The starting design is a 63-residue minibinder that lays two helices across the strands and an adjoining loop of its target, the acyl-coenzyme A thioesterase PaaI from Candidatus Hydrogenedentes.

Target sequence: MDLLREYFKGDKLAATLGMTIERIEPGAAVVTMPLAECHQNGLGSAHGGALFSLADFCFAVASNSHGRVAVAINCTISFHRGIRSGVLTATAREIHCGATIAAYIVEITDEQHKSIATFQGQVFRTQNTIEAVLAERKAAGQEKDPD

Starting binder sequence: SSEEEEEERALQAFDEEYERIAEMLEEAEREGNEEDLREAIALLQQLGRAHLAFLLERERRRQ

In silico complex, binder last:
């Protein structure tokens, strides 16, 4: 799991939006994002794009947790409640993991565990590994760049 | 056979179709055949939507 945490430090959008990986397990992930001004829409509530980005990152962590690079092929989000402040929690669970395709559900909840949004997505599981990508990063000097 | 066995056979059929599409994608890329690549991607997207609908319905039944 430390390998996956290092891999995902390269996600610049997740870093910019203040996301933290709390837990990674095979087929599962928990990510938090404290709401800040940068997440606000014009009404002062969490932007739908910020919610999507949080769910998508959690989905990426869960779907790559088996060690193969997995790329999204489709995603859908449903928005249930607006929220203005606090820490959001995204929780991803695997509903199918085949040889080629895997599928996930992500729930975003607030600090009172109310459902904010629900996300569903599928990934194509490539033959490339997380370990191989990290090794190529080290060889190319990518470790010199801050994550 | 049970509903669970029938469900598992359907899921296995989806996985087999994905494997065929993955082979099509690999061959199209190897040959540089852009038309075949577009066709394989379109099949993947169409199958993916049907597969996700099936999986989400299964999740609803489990609750």
């Amino acid at each position: 799991m430390d390998l996956l945490r290092e891999y995902f430090k390269g996600d610049k959008l997740a870093a910019t939006l203040g996301m933290t990986i709390e837990r990674i397990e095979p087929g599962a992930a928990v990510v938090t994002m404290p709401l800040a001004e940068c997440h606000q829409n014009g009404l002062g509530s969490a932007h739908g794009g910020a919610l999507f980005s949080l769910a998508d990152f959690c989905f990426a962590v869960a779907s790559n947790s088996h060690g193969r690079v997995a790329v999204a092929i489709n995603c859908t989000i449903s928005f249930h409640r607006g929220i203005r402040s606090g820490v959001l929690t995204a929780t991803a669970r695997e509903i199918h993991c085949g040889a080629t395709i895997a599928a996930y559900i992500v729930e975003i909840t607030d600090e009172q565990h109310k459902s904010i949004a629900t996300f569903q997505g599928q990934v194509f599981r490539t033959q490339n590994t997380i370990e191989a990508v990290l090794a190529e990063r080290k060889a190319a000097g990518q470790e010199k760049d801050p994550d | 056979s049970s509903e669970e066995e029938e469900e598992e056979r359907a899921l296995q059929a989806f996985d087999e179709e994905y494997e065929r599409i993955a082979e099509m994608l690999e061959e199209a890329e190897r040959e540089g055949n852009e038309e075949d690549l577009r066709e394989a991607i379109a099949l993947l997207q169409q199958l993916g939507r049907a597969h996700l609908a099936f999986l989400l319905e299964r999740e609803r039944r489990r609750q």

On the binder's first helix, Tyr18 rests against target Thr100 and Ile101, while Ala22 and Leu25 meet Phe124. The second helix runs from Leu44, on target Ile73 and Phe124, to Glu59, which forms a salt bridge with target Arg93. Throughout, residues numbered 73 or higher belong to the target and the rest to the binder.

All structures and changes in binding described here are computed, not measured. Each mutant is built from and compared with the reference, the best design so far.

## Mutant 1

Aspartate in place of His51, with glutamine in place of Leu55, is predicted to be damaging. Both original residues lean on target His96, and His51 also on Ile101. The mutant cannot be placed reliably, but polar replacements may cover this patch poorly.

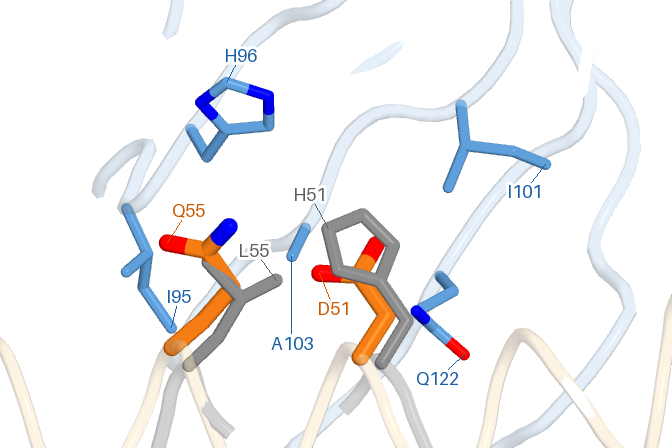
Aspartate 51 and glutamine 55 near target His96 and Ile101, with old side chains gray, new ones orange and target residues blue. Here and below, any dashes link polar atoms that lie close in one sampled model; some don't hold up in repeat predictions, and the text doesn't count them.

## Mutant 2

Phenylalanine in place of Tyr18, proline in place of Ala22 and alanine in place of Glu59 are together expected to hurt. No dependable binding mode emerges. Proline may distort the helix beside target Phe124, and alanine cannot keep the salt bridge to Arg93.

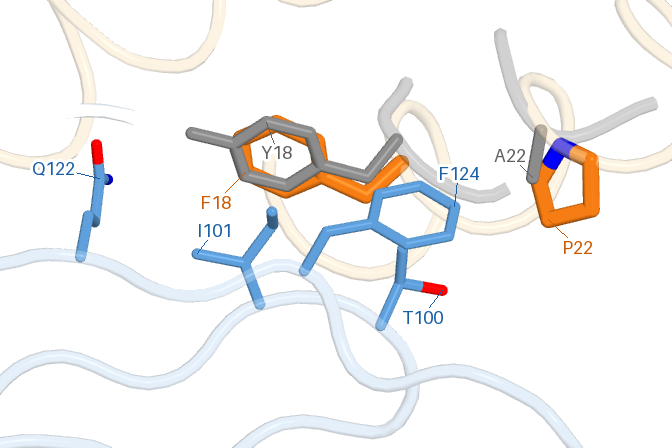
Phenylalanine 18 and proline 22 with target Thr100, Ile101 and Phe124.

## Mutant 3

With glycine in place of Leu44, histidine in place of Leu52 and tryptophan in place of Arg58, the design is expected to be a much weaker binder. Its position is uncertain. The changes disturb packing on target Ile73, Phe124 and Gln122, and a hydrogen bond to the Ile95 backbone, so any could be responsible.

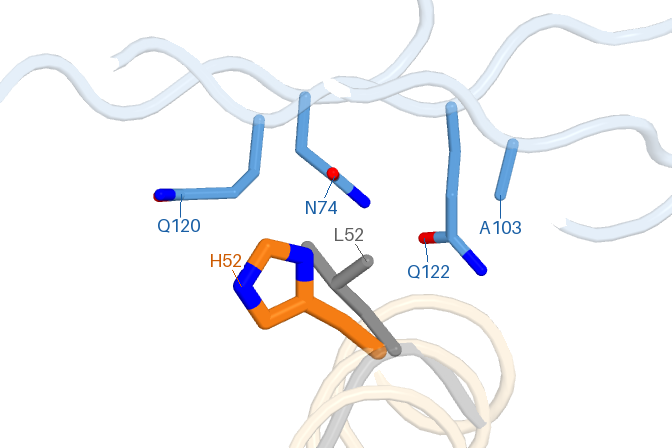
Histidine 52, overlaid on the reference's pose, near target Ala103 and Gln122.

## Mutant 4

Glutamine in place of His51 and isoleucine in place of Leu55 are predicted to be very harmful. Both positions face target His96 in the reference. Isoleucine branches close to the backbone and might fit less well, but without a trustworthy model neither change can be singled out.

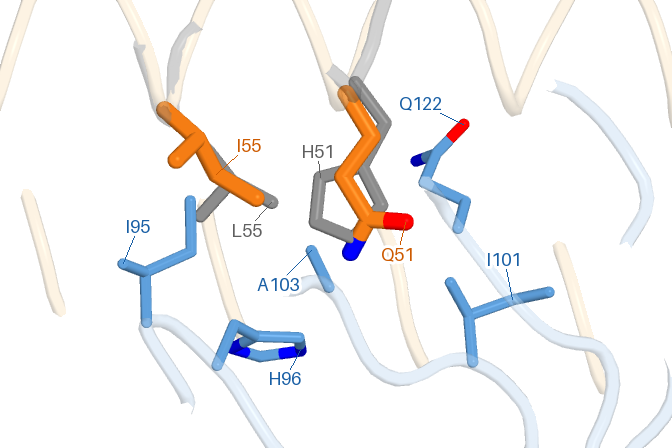
Glutamine 51 and isoleucine 55, overlaid on the reference's pose, near target His96 and Ile101.

## Mutant 5

Histidine in place of Leu52, now with tryptophan in place of Glu59, is predicted to be strongly deleterious. The placement is again unresolved. Tryptophan forfeits the charge pairing with target Arg93, and a rigid, polar ring may sit badly where leucine meets Gln122.

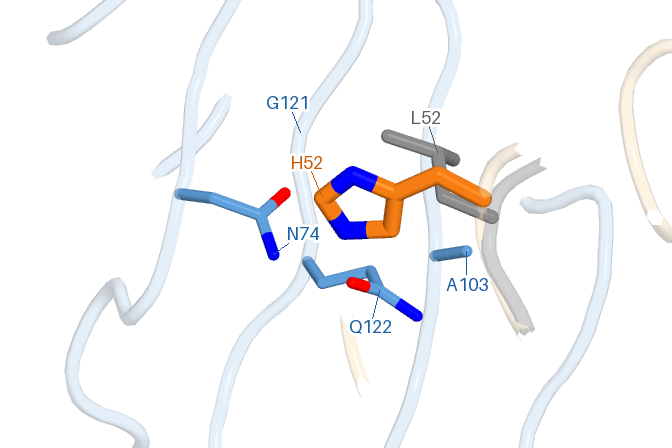
Histidine 52, overlaid on the reference's pose, beside target Gly121 and Gln122.

## Mutant 6

Leucine in place of Tyr18 and glutamine in place of His51 are predicted to be highly advantageous. Leu18 keeps the contact with target Ile101 but leaves Thr100, while Gln51 trades packing for a hydrogen bond to Gln122. Elsewhere, Leu11 reaches His96, Leu44 reaches Ile101, and Gln45 bonds to the Ile73 backbone, suggesting that the helices settle differently.

Gln51 also appears in mutant 4, so its value seems to depend on the accompanying change. This mutant becomes the reference.

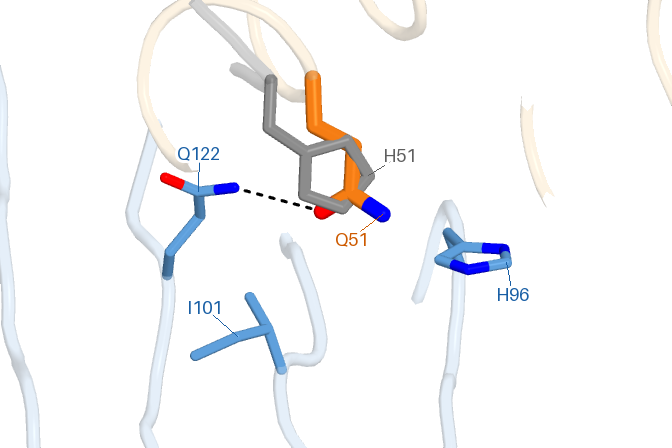
Glutamine 51 among target His96, Ile101 and Gln122.

## Mutant 7

Asparagine in place of Leu11, aspartate in place of Glu19 and methionine in place of Leu52 are expected to help. Asn11 replaces packing on target His96 with a hydrogen bond, and Asp19 bonds to Thr100, which glutamate only grazes. Flexible Met52 spreads beyond Gln122 to Ala103, Gln120 and Gly121, plausibly filling the shallow space over these small residues. Gln51 switches its bond from Gln122 to His96. The credit cannot be divided, and all three changes carry forward.

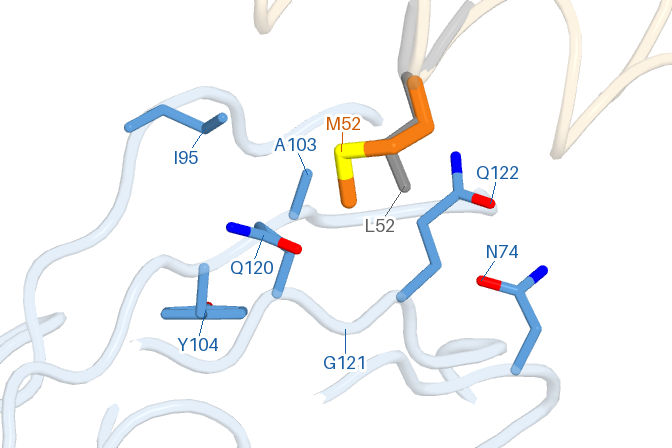
Methionine 52 with target Ala103, Gln120, Gly121 and Gln122.

## Mutant 8

Isoleucine in place of Leu25, arginine in place of Leu56 and lysine in place of Glu59 are predicted to be severely damaging. Leu25 normally touches target Phe124, and Leu56 covers Ile105 and Gln120. No reliable complex results, but the new positive charges near Arg93 probably turn attraction into repulsion.

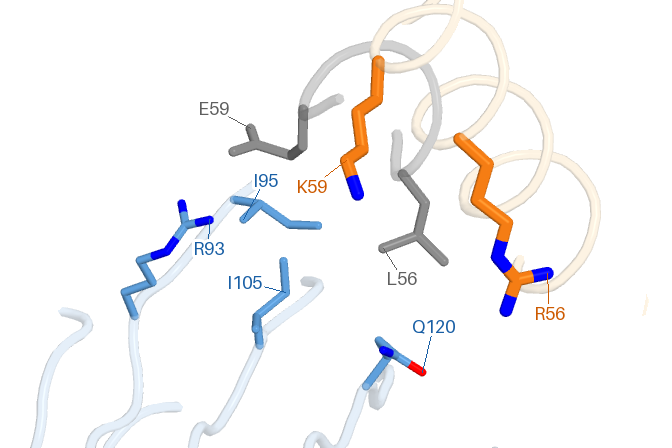
Arginine 56 and lysine 59, overlaid on the reference's pose, near target Arg93 and Ile105.

## Mutant 9

A far weaker binder is expected from methionine in place of Ala22 and phenylalanine in place of both Leu25 and Leu56. All three add bulk at existing contacts, against target Phe124 or against Ile105 and Gln120. Crowding is plausible, though the model is too uncertain to show it.

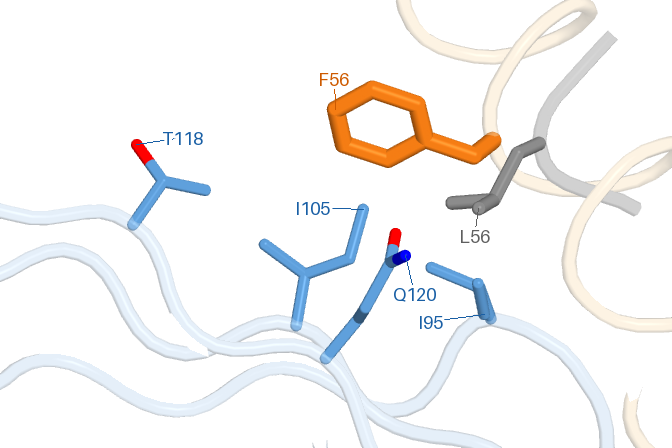
Phenylalanine 56 near target Ile105 and Gln120.

## Mutant 10

Valine in place of Asp15, phenylalanine in place of Leu18 and methionine in place of Leu44 are expected to hurt badly. The mutant has no well-defined placement. Valine cannot make Asp15's hydrogen bond to target His96, and the other changes reshape the nonpolar surface that meets Ile73, Ile101 and Phe124.

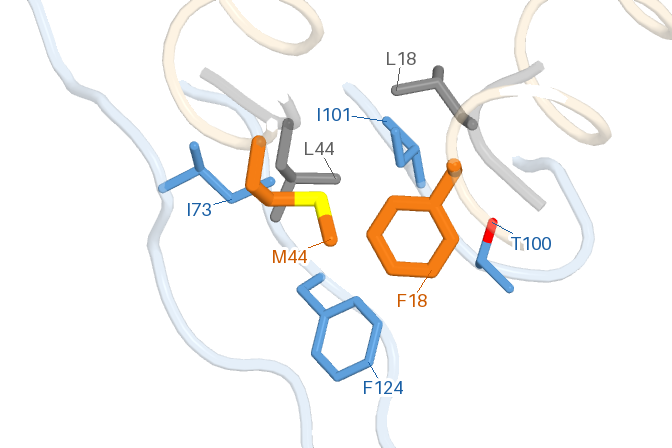
Phenylalanine 18 and methionine 44 near target Ile73, Ile101 and Phe124.

## Mutant 11

Arginine in place of Leu25, aspartate in place of Gln45 and tryptophan in place of Glu59 are predicted to be highly deleterious. Arg25 only brushes target Phe124 and Ile73. The shorter Asp45 loses glutamine's hydrogen bonds to Asn74 and the Ile73 backbone. Trp59 lies on Ile95 and Ile105, but the salt bridge goes, as does Arg58's bond to Ile95. Gains elsewhere, including a Gln51 bond to Gln122, apparently cannot compensate.

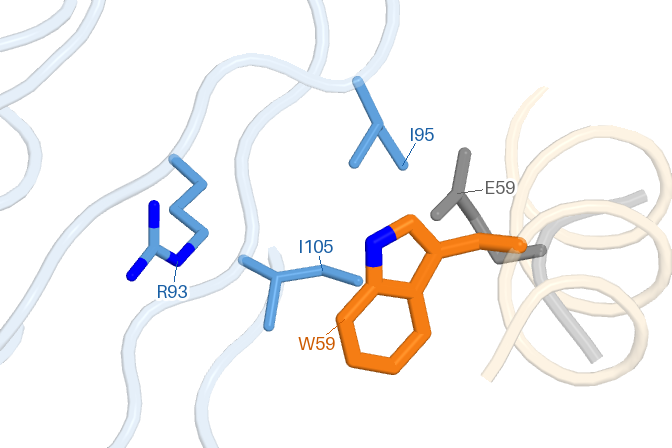
Tryptophan 59 with target Arg93, Ile95 and Ile105.

## Mutant 12

Leucine in place of Gln45 and glutamine in place of Arg58 are predicted to be harmful. Leu45 still touches target Ile73 but makes no side-chain hydrogen bonds. Gln58, shorter than arginine, loses the Ile95 backbone and finds no lasting partner. Asn11 also slips from bonding with His96 to merely touching it.

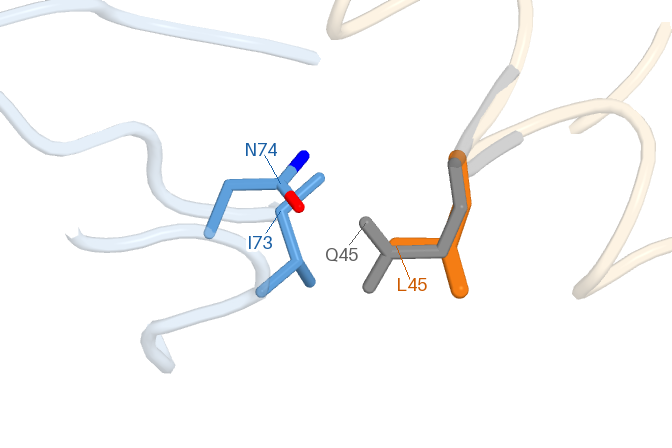
Leucine 45 beside target Ile73 and Asn74.

## Mutant 13

With tryptophan in place of Ala22 and methionine in place of Gln45, a much weaker binder is expected. Methionine lacks the amide that bonds to target Ile73 and Asn74, and tryptophan may be too large for alanine's spot against Phe124. No convincing pose is available to separate these explanations.

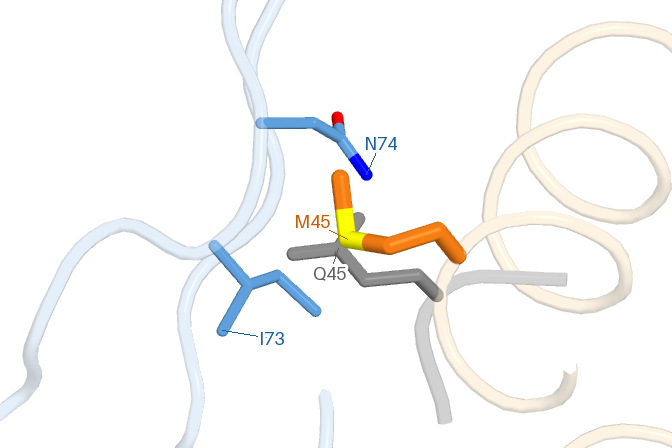
Methionine 45 near target Ile73 and Asn74.

## Mutant 14

Leucine in place of Ala40 and alanine in place of Gly48 are predicted to be beneficial. Position 40 has no stable contact with the target before or after, position 48 keeps its backbone hydrogen bond to Gln122, and Leu44 loses Ile101. The contacts do not explain the gain, though alanine may steady the helix better than glycine. This is the new reference.

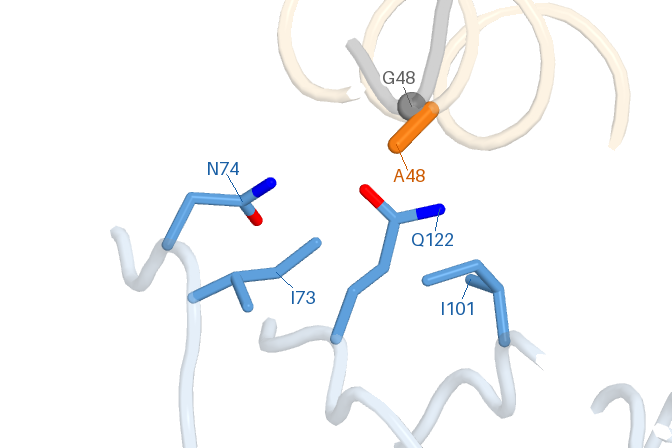
Alanine 48 among target Ile73, Asn74, Ile101 and Gln122.

## Mutant 15

Leucine in place of both Asn11 and Gln45 is predicted to be neutral. Leu11 rests on target His96 and Leu45 on Ile73, without the former hydrogen bonds, and Gln51's bond to His96 also lapses. Nonpolar contact seems an adequate substitute here, which points to the loss of Arg58 as the likelier problem in mutant 12. The reference stays.

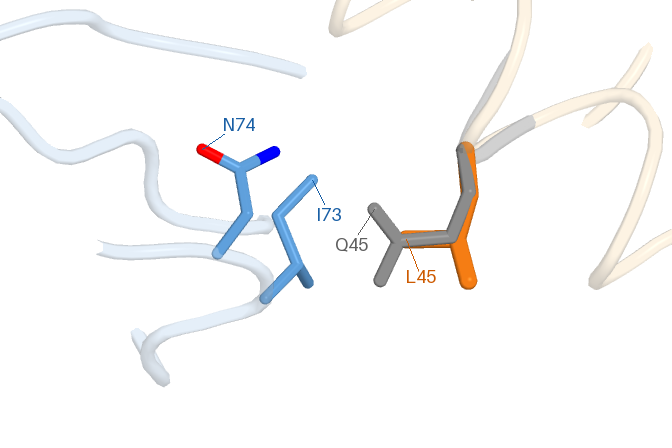
Leucine 45 next to target Ile73 and Asn74.

## Mutant 16

Tyrosine in place of both Asn11 and Arg49 is expected to hurt. Tyr49 lies against target Asn74 as arginine does, and Gln51 gains a bond to Gln122. Tyr11, however, has no consistent contact with His96, which may account for the decline.

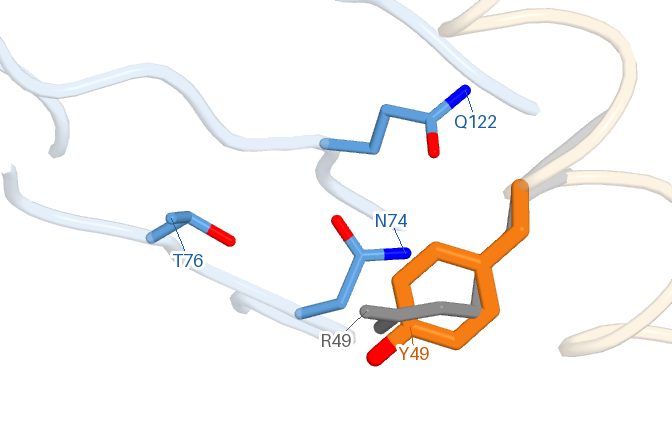
Tyrosine 49 near target Asn74, Thr76 and Gln122.

## Mutant 17

Leucine in place of Asn11, with alanine in place of Arg49, is predicted to be tolerated, without improvement. Leu11 again packs against target His96, while Ala49 leaves Asn74 and only skims Gln122. Gln45 loses its bond to Asn74, and Gln51 shifts from His96 to Gln122. Arg49's contact therefore looks dispensable, and the reference is unchanged.

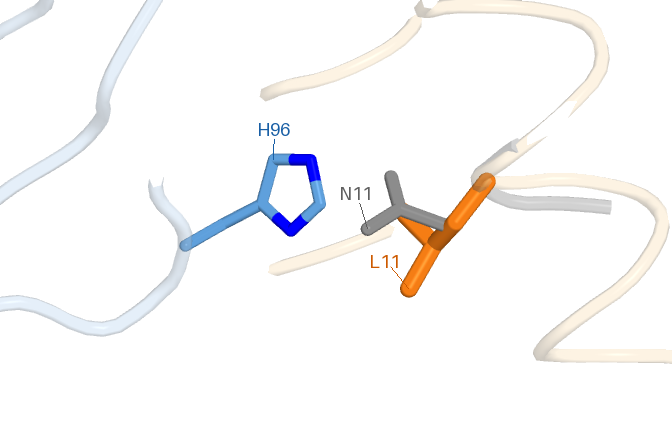
Leucine 11 beside target His96.

## What the target wants

The best design is mutant 14, which accumulates Asn11, Leu18, Asp19, Leu40, Ala48, Gln51 and Met52. Its interface is modelled with confidence, and it is expected to be a far stronger binder than the start.

Final binder sequence: SSEEEEEERANQAFDEELDRIAEMLEEAEREGNEEDLRELIALLQQLARAQMAFLLERERRRQ

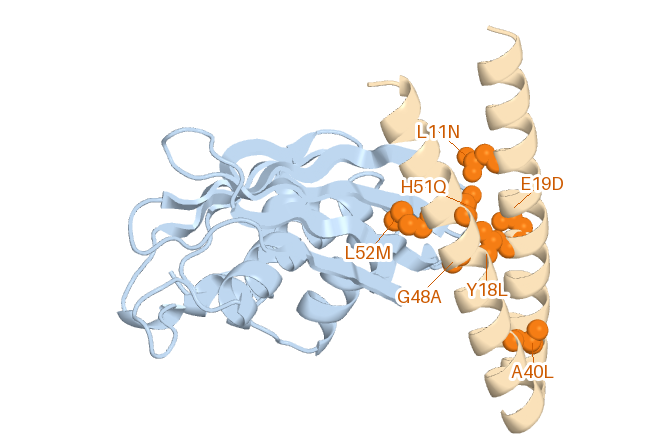
The final complex, with the target pale blue, the binder pale orange and side chains that differ from the start as orange spheres.

Because the changes come in groups, preferences at single positions remain inferences. The predictions favor a nonpolar center of modest size: binder Leu18 on target Ile101, Ala22 and Leu44 on Phe124, Met52 across Ala103 and Gly121, Leu55 on His96, and Leu56 on Ile105. Alanine suits position 48, whose backbone bonds to Gln122.

Around this center they favor polar partners: Asp15 and Gln51 for target His96, Asp19 for Thr100, Arg58 for the Ile95 backbone, and the negative charge of Glu59 for Arg93. Position 11 accepts asparagine or leucine, 45 glutamine or leucine, and 49 arginine or alanine, at least in the combinations tried.

The predictions disfavor designs that replace Glu59 or Arg58, put proline or a large residue at 22, place histidine at 52, or exchange the leucines at 25, 44, 55 and 56.